User: The target is thioredoxin from Betaproteobacteria.

Target sequence: MGPLRLAALAAFALAAATATAEPGPSGQLALATNLQADGQEARGRKAPVVILFSLPGCPYCEIVRRSHLLPMLRDPKAAPVIVRQIDVDSDQAVVGFDGKATTHAAIARAHDVRAVPVVAFWDGDGRPLADPLRGMLLPDFYSAYLDSAIESARARLAGRR

Starting nanobody, numbered sequentially: DVQLVESGGGLVQAGGSLGLSCAASGTLPKVSFMGWYRQAPGKQREMVATSDEEGDTIYADSAKGRFTISRDNAKNTVYLQMNSLKPEDTAVYYCNYSVLGGGFFLGAYWGQGTQVTVSS

Modelled complex:
């Protein structure tokens, strides 16, 4: 009579990696490096992906970053959001939402972003959730436009069932 | 069609001061910011300070209270006075002439860069 084989149930403790909002260095946003991973995080947290399309030397991009996006990321009362920067003329490598290798410049071109700043509001697959904010014509009202677009994006995520 | 001539970089001890200067020449677009960006090895280029023609300024948090930007429109020249320098201010400093229109950034001209080194 052969002994019954003990199936060792290796209970893998799934370490729930708490996704911490990681602010970049003071005054900088995280550059997009893996939008597939960002999209997976966005779906898991039911959060929009917010993309700043930027260029070096853009003063309006500095205002969007410093005065609007970074403070939003640091607000402990804010609902989850994932924020990444794409430099529109950069050949920097990035994994797209589909898992394929591409560049910042190719993503900007695919979304018809030819001028900066542009702030886009996407789901975890890179599909638009709200109209992007293009340029900075009315700086005193930019925060209200940003809040409105994020509210619209969250409403779409909640209703996409 | 815009040329930028930078001066004033160098080596300075921590706690010291240094002044940078940048003169623009050529066909200068009307709506612009002139300012300073810096880049340390292995880091992204970051804004330090920039000013439009009306004297409205933007400072990086790391620069506020220590650095002062000023702009002489008659000479098309921007200055950066850097006080209370720290070793983390060590970088190549680039003059920047940024052109705006319609709420958008239209492009920039860059200087060749000047090294600032702050020793402890």
């Amino acid at each position: 009579m052969g002994p019954l084989r003990l199936a060792a149930l290796a209970a893998f403790a799934l370490a729930a990696a708490t996704a911490t909002a990681e602010p970049g260095p003071s005054g900088q946003l995280a550059l997009a490096t893996n939008l597939q991973a960002d999209g997976q995080e966005a779906r898991g947290r039911k959060a929009p992906v917010v993309i700043l399309f930027s260029l070096p030397g853009c003063p309006y991009c500095e205002i969007v970053r410093r005065s609007h996006l970074l403070p939003m990321l640091r607000d402990p009362k804010a609902a989850p959001v994932i924020v990444r920067q794409i430099d529109v003329d950069s050949d920097q490598a990035v994994v797209g939402f589909d898992g394929k290798a591409t560049t910042h410049a190719a993503i900007a071109r695919a979304h018809d972003v030819r001028a900066v700043p542009v702030v886009a509001f996407w789901d975890g697959d890179g599909r638009p959730l709200a109209d992007p904010l293009r340029g900075m014509l009315l700086p005193d009202f930019y925060s209200a436009y940003l809040d409105s677009a994020i509210e619209s994006a969250r409403a779409r995520l909640a209703g996409r069932r | 069609d815009v040329q930028l001539v930078e001066s004033g970089g160098g080596l300075v001890q921590a706690g010291g001061s240094l002044g940078l200067s940048c003169a623009a020449s050529g066909t200068l677009p009307k709506v612009s910011f002139m300012g300073w960006y810096r880049q340390a090895p292995g880091k992204q280029r970051e804004m330090v300070a920039t000013s439009d023609e009306e004297g409205d300024t933007i400072y990086a948090d790391s620069a506020k209270g220590r650095f002062t930007i000023s702009r002489d429109n008659a000479k098309n020249t921007v200055y950066l006075q850097m006080n209370s320098l720290k070793p983390e201010d060590t970088a190549v400093y680039y003059c920047n002439y940024s052109v705006l229109g319609g709420g958008f950034f239209l492009g920039a001209y860059w200087g060749q860069g000047t090294q600032v080194t702050v020793s402890s």

Advisor: All structures and binding outcomes here come from computation, not experiment.

User: The first trial makes three replacements in the binder's CDR3: S98L, F104L and F105R. S98 hydrogen-bonds to the target's G57 backbone and touches P59. F104 lies against target A115, V116, R134 and G135, while F105 covers L55, G57, C58, P59 and V116 and shares a backbone hydrogen bond with V116. What happens?

Advisor: Predicted binding is much weaker, and no reliable pose emerges. Losing two aromatic rings and crowding a small site could both hurt, but the effects can't be separated. The starting design remains the template.

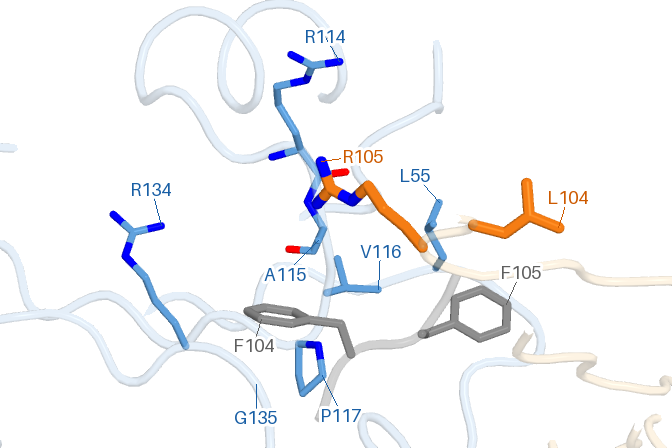
F105R and F104L, laid onto the earlier pose near target L55, V116 and R134, with old side chains gray, new ones orange and target residues blue. Only one of the repeated predictions is pictured each time, with dashes for its possible hydrogen bonds; the text goes by what most predictions agree on, which may be fewer bonds.

User: What about L100V? This CDR3 leucine touches P59 and Y60 in a target helix.

Advisor: The modelled interaction gets stronger, so L100V enters the template. Valine keeps both contacts, and the binder's F33 now reaches Y60 too. A shorter nonpolar side chain may let the helix settle closer.

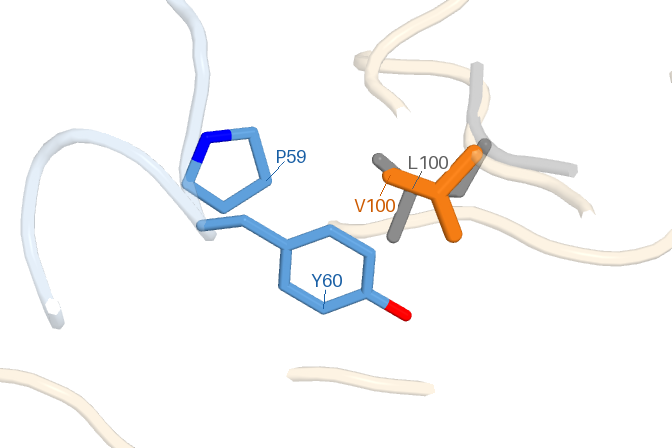
L100V beside target P59 and Y60.

User: Next is S98M, replacing the serine that bonds to the target's G57 backbone and touches P59.

Advisor: Predicted affinity is far lower. Methionine touches both residues, but the hydrogen bond is gone and the binder shifts. The space probably suits only a small side chain.

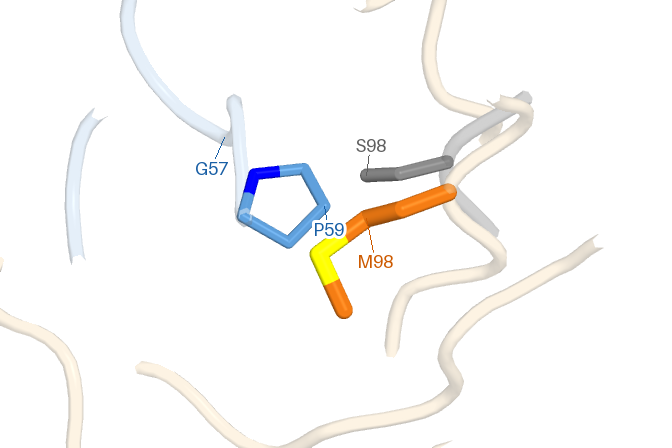
S98M with target G57 and P59.

User: And L106T, at a CDR3 leucine with no consistent target contact?

Advisor: Predicted binding is weaker. Threonine makes no lasting contact either, so the contacts don't explain the loss.

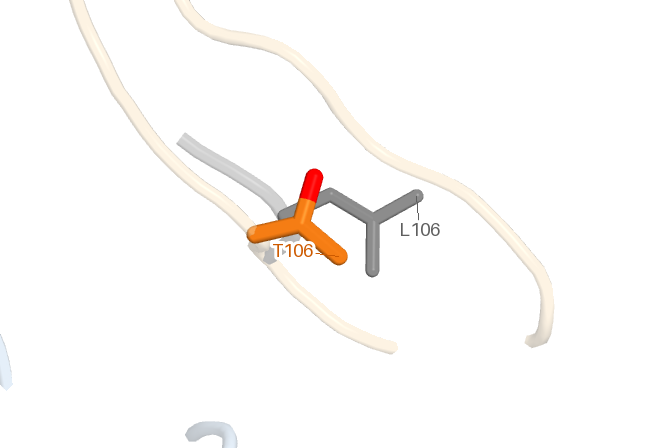
L106T, with no target residue close enough to show.

User: In CDR2, I58 rests against the target's I63. How does I58K fare?

Advisor: It weakens the modelled interaction. Lysine loses that contact and the pose moves, with the binder's Q44 meeting target Q28 and S98 losing its bond to G57. A positive charge likely sits poorly beside the target's nonpolar I63 and positive R66.

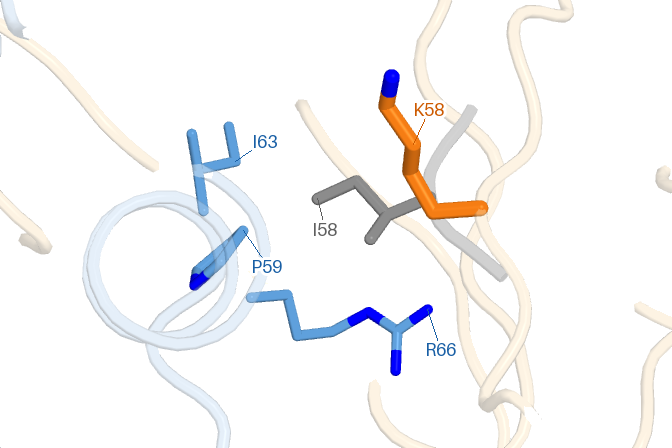
I58K near target P59, I63 and R66.

User: Now G101R, F104L and F105I together in CDR3. G101 has no regular partner, F104 meets target A115, V116, R134 and G135, and F105 spans the L55 to P59 stretch and V116.

Advisor: Predicted affinity is about the same, and the template stays. R101 finds no partner, L104 keeps all but R134, and I105 touches target C58, P59 and Y60 while retaining the backbone bond to V116. In the shifted pose, target P59 gains the binder's T50 but loses S98 and V100. Gains and losses may cancel.

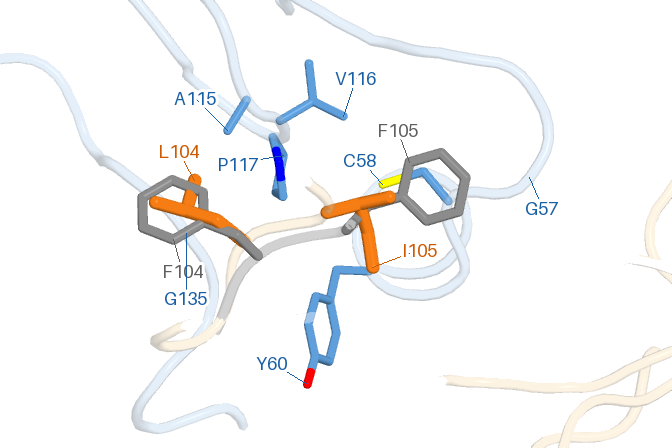
F105I and F104L among target C58, Y60, A115, V116 and G135.

User: What does V100A do, given that the valine touches target P59 and Y60?

Advisor: The modelled interaction gets much weaker. Alanine reaches only Y60. With leucine also behind valine, this position seems to want an intermediate amount of nonpolar bulk.

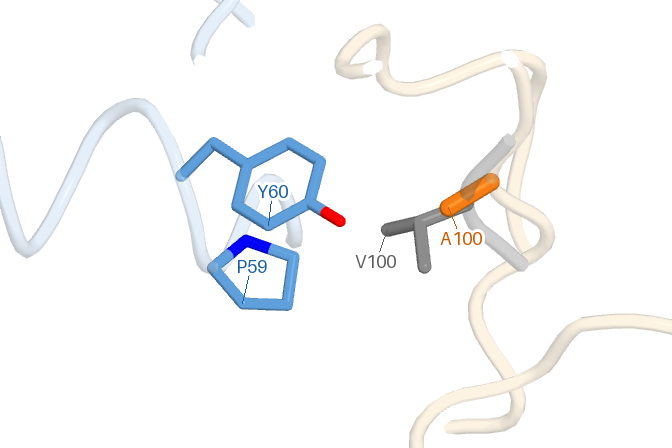
V100A next to target P59 and Y60.

User: Another trial combines S98R, V100D and G103A in CDR3. S98 contacts target G57 and P59, V100 contacts P59 and Y60, and G103 forms a backbone hydrogen bond with M136.

Advisor: Predicted binding is far weaker, with no dependable pose. Two charges beside the target's nonpolar P59 are a plausible cause, and alanine could restrict the loop, but no single replacement can be blamed.

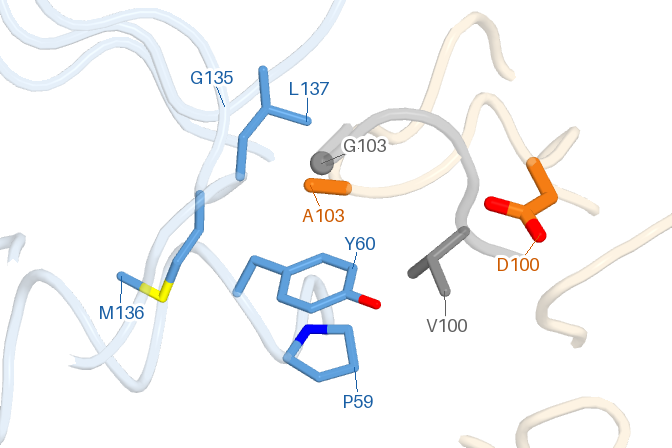
G103A and V100D near target P59, Y60, G135, M136 and L137.

User: How about I58L, at the CDR2 isoleucine touching target I63?

Advisor: Predicted affinity is higher, and I58L joins L100V in the template. Leucine contacts the target's E62 and R66 as well as I63. Branching farther from the backbone probably lets it lie along more of the helix, against the carbon portions of those charged side chains.

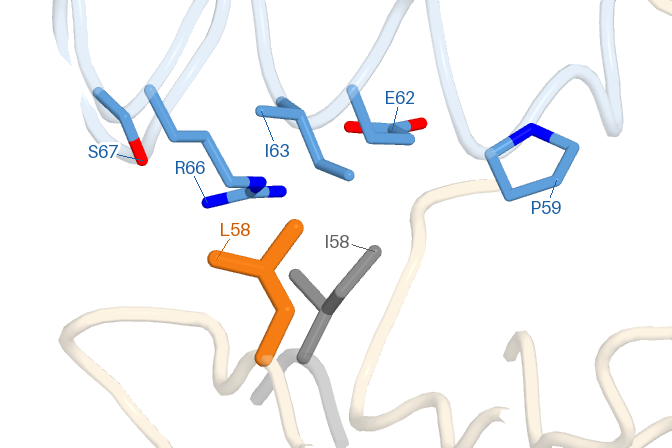
I58L alongside target E62, I63 and R66.

User: What if S98L is made alone? The serine still contacts target G57 and P59.

Advisor: The modelled interaction becomes much weaker, and no trustworthy pose is found. Leucine is likely too bulky here, which could by itself account for the first trial's result.

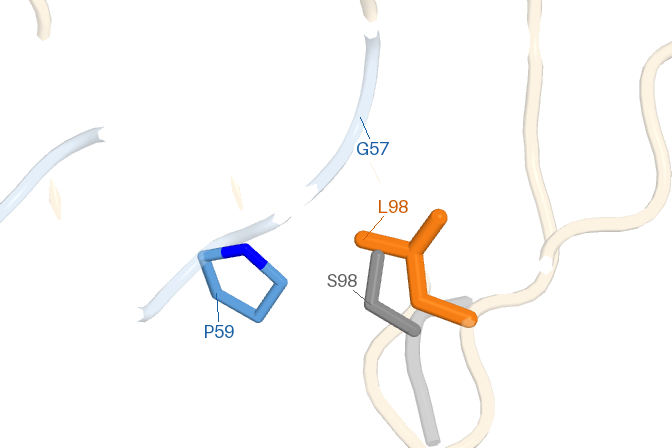
S98L by target G57 and P59.

User: F33 in CDR1 sits against target P59 and Y60. What comes of F33M?

Advisor: Predicted affinity is much lower. Methionine touches the same two residues, so the contacts alone don't explain it. A flat, rigid ring may fit against proline and tyrosine better than a flexible chain does.

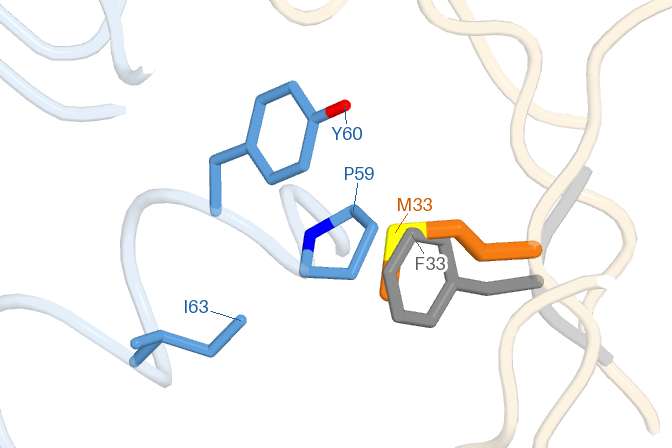
F33M with target P59, Y60 and I63.

User: And S98K, swapping the serine beside target G57 and P59 for lysine?

Advisor: Predicted binding is again far weaker, without a credible pose. Both charged and nonpolar replacements fare badly here, which points to size as the shared problem.

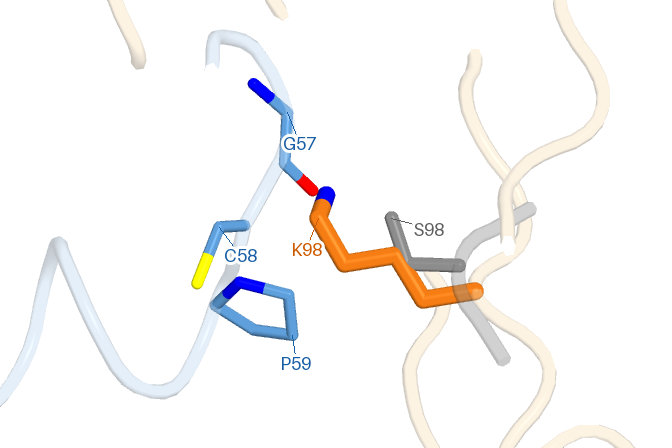
S98K, laid onto the earlier pose near target G57, C58 and P59.

User: G102 in CDR3 only grazes the target's L137. What does G102R do?

Advisor: The modelled interaction is essentially unchanged, so the template keeps glycine. Arginine also just brushes L137 and probably points mostly into solvent.

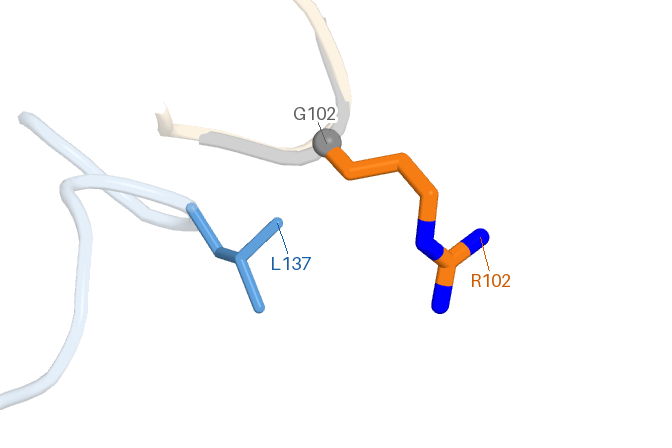
G102R near target L137.

User: Next come V31F and S32N in CDR1, with N96Q in CDR3. V31 and S32 have no stable target contacts, and N96 scarcely reaches target G57.

Advisor: Predicted binding is stronger, and all three enter the template. F31 and N32 remain without stable contacts, but Q96 hydrogen-bonds to the G57 backbone. Meanwhile the binder's S98 loses its own bond there, and V100 loses target P59. Glutamine's extra reach may help, though no variant isolates it.

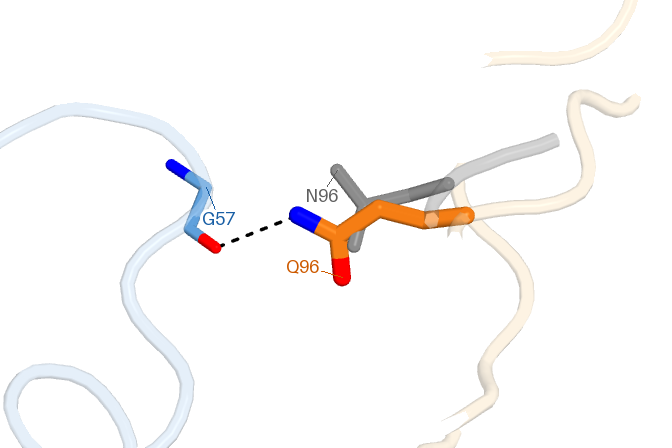
N96Q beside target G57.

User: What about F105K? The CDR3 ring covers target L55, G57, C58, P59 and V116, with a backbone bond to V116.

Advisor: Predicted affinity falls sharply. Lysine holds none of those contacts, and the binder shifts. Its Y37 and Q96 bond to the target backbone at G57 and P56, and L58 meets P59, but contacts with target E62, I63 and R66 are lost. A charged chain seems unable to replace the ring in this largely nonpolar site.

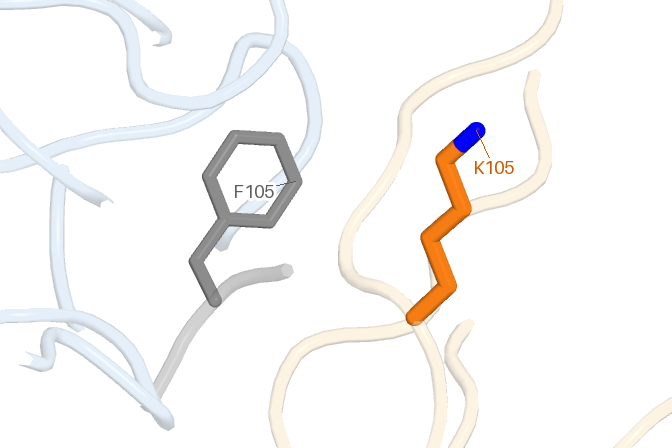
F105K, with the old binder laid onto the new pose and no target residue close enough to show.

User: Its neighbor F104 lies on target A115, V116, R134 and G135. How does F104Y do?

Advisor: Predicted binding barely changes, and phenylalanine stays. Tyrosine keeps all four contacts, suggesting that the ring does the work and the hydroxyl is simply tolerated.

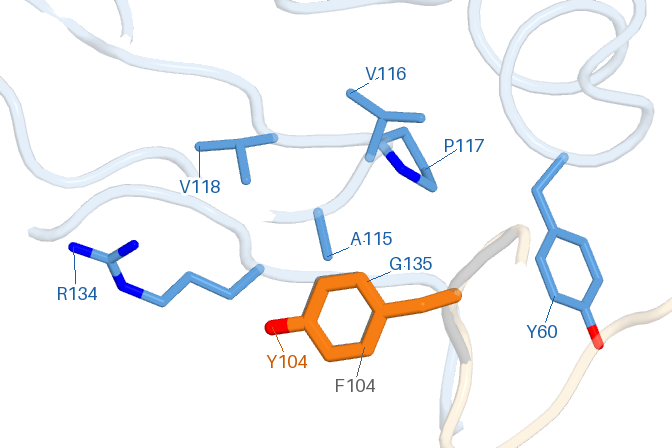
F104Y against target A115, V116, R134 and G135.

User: And F104D, at the ring touching those same four target residues?

Advisor: The modelled interaction gets far weaker. Aspartate makes no lasting contact, even with the target's positive R134, and the binder adopts a different pose. This surface apparently needs nonpolar coverage more than an opposite charge.

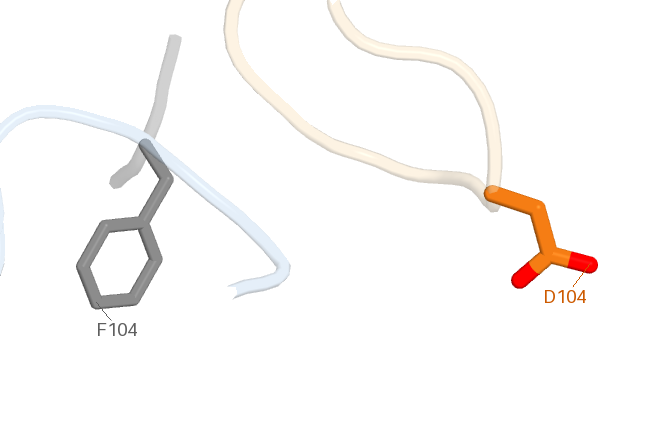
F104D, with the old binder laid onto the new pose and no target residue near enough to draw.

User: What does F105I do alone, replacing the ring that contacts target L55, G57, C58, P59 and V116?

Advisor: Predicted affinity is much lower. Isoleucine keeps C58, P59 and the backbone bond to V116 and adds Y60, but no longer nestles against L55, G57 or V116. Elsewhere, the binder's T50 gains target P59, Q96 and S98 add contacts with G57, and F33, M47 and S98 each lose a partner. Isoleucine probably fills the site less fully. It was tolerated alongside G101R and F104L on an earlier template, so its cost seems to depend on context.

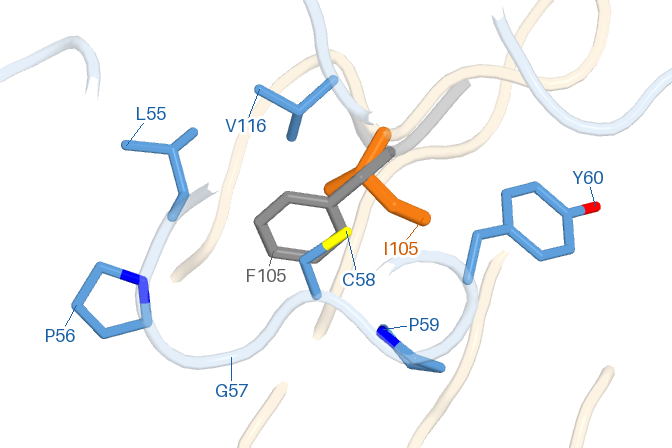
F105I among target L55, G57, C58, P59, Y60 and V116.

User: Which design is best overall?

Advisor: The template carrying V31F, S32N, I58L, N96Q and L100V. Its predicted binding is far stronger than the starting design's, and its interface is modelled with confidence.

Final sequence: DVQLVESGGGLVQAGGSLGLSCAASGTLPKFNFMGWYRQAPGKQREMVATSDEEGDTLYADSAKGRFTISRDNAKNTVYLQMNSLKPEDTAVYYCQYSVVGGGFFLGAYWGQGTQVTVSS

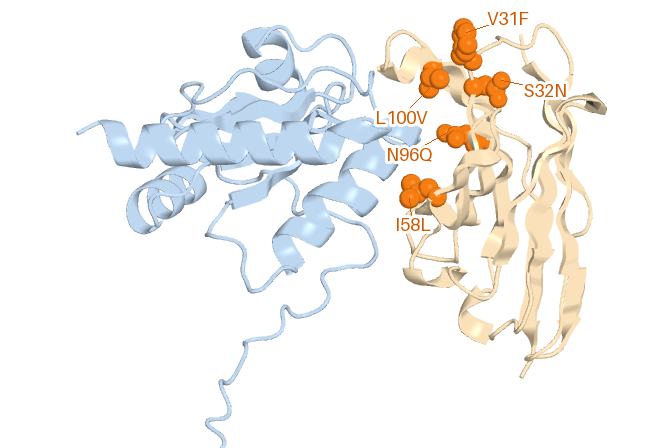
The final complex, with the target pale blue, the binder pale orange and side chains that differ from the start as orange spheres.

User: What does this target want from a binder?

Advisor: The predictions favor nonpolar coverage of the target's L55 to I63 stretch and the loops around V116 and G135. On the binder, that means phenylalanine at 105, phenylalanine or tyrosine at 104, phenylalanine at 33 against target P59, Y60 and I63, valine at 100, and leucine at 58 along the helix. Position 98 does best as a small serine.

Polar contacts complete the modelled interface. The binder's G103 and F105 pair with the target backbone at M136 and V116, Q96 bonds to G57, and D61 forms a salt bridge with R74, though none is tested in isolation.

The predictions argue against bulk at binder position 98, charge at 58, 104 or 105, alanine at 100, threonine at 106, and giving up the ring at 33 or, on its own, at 105.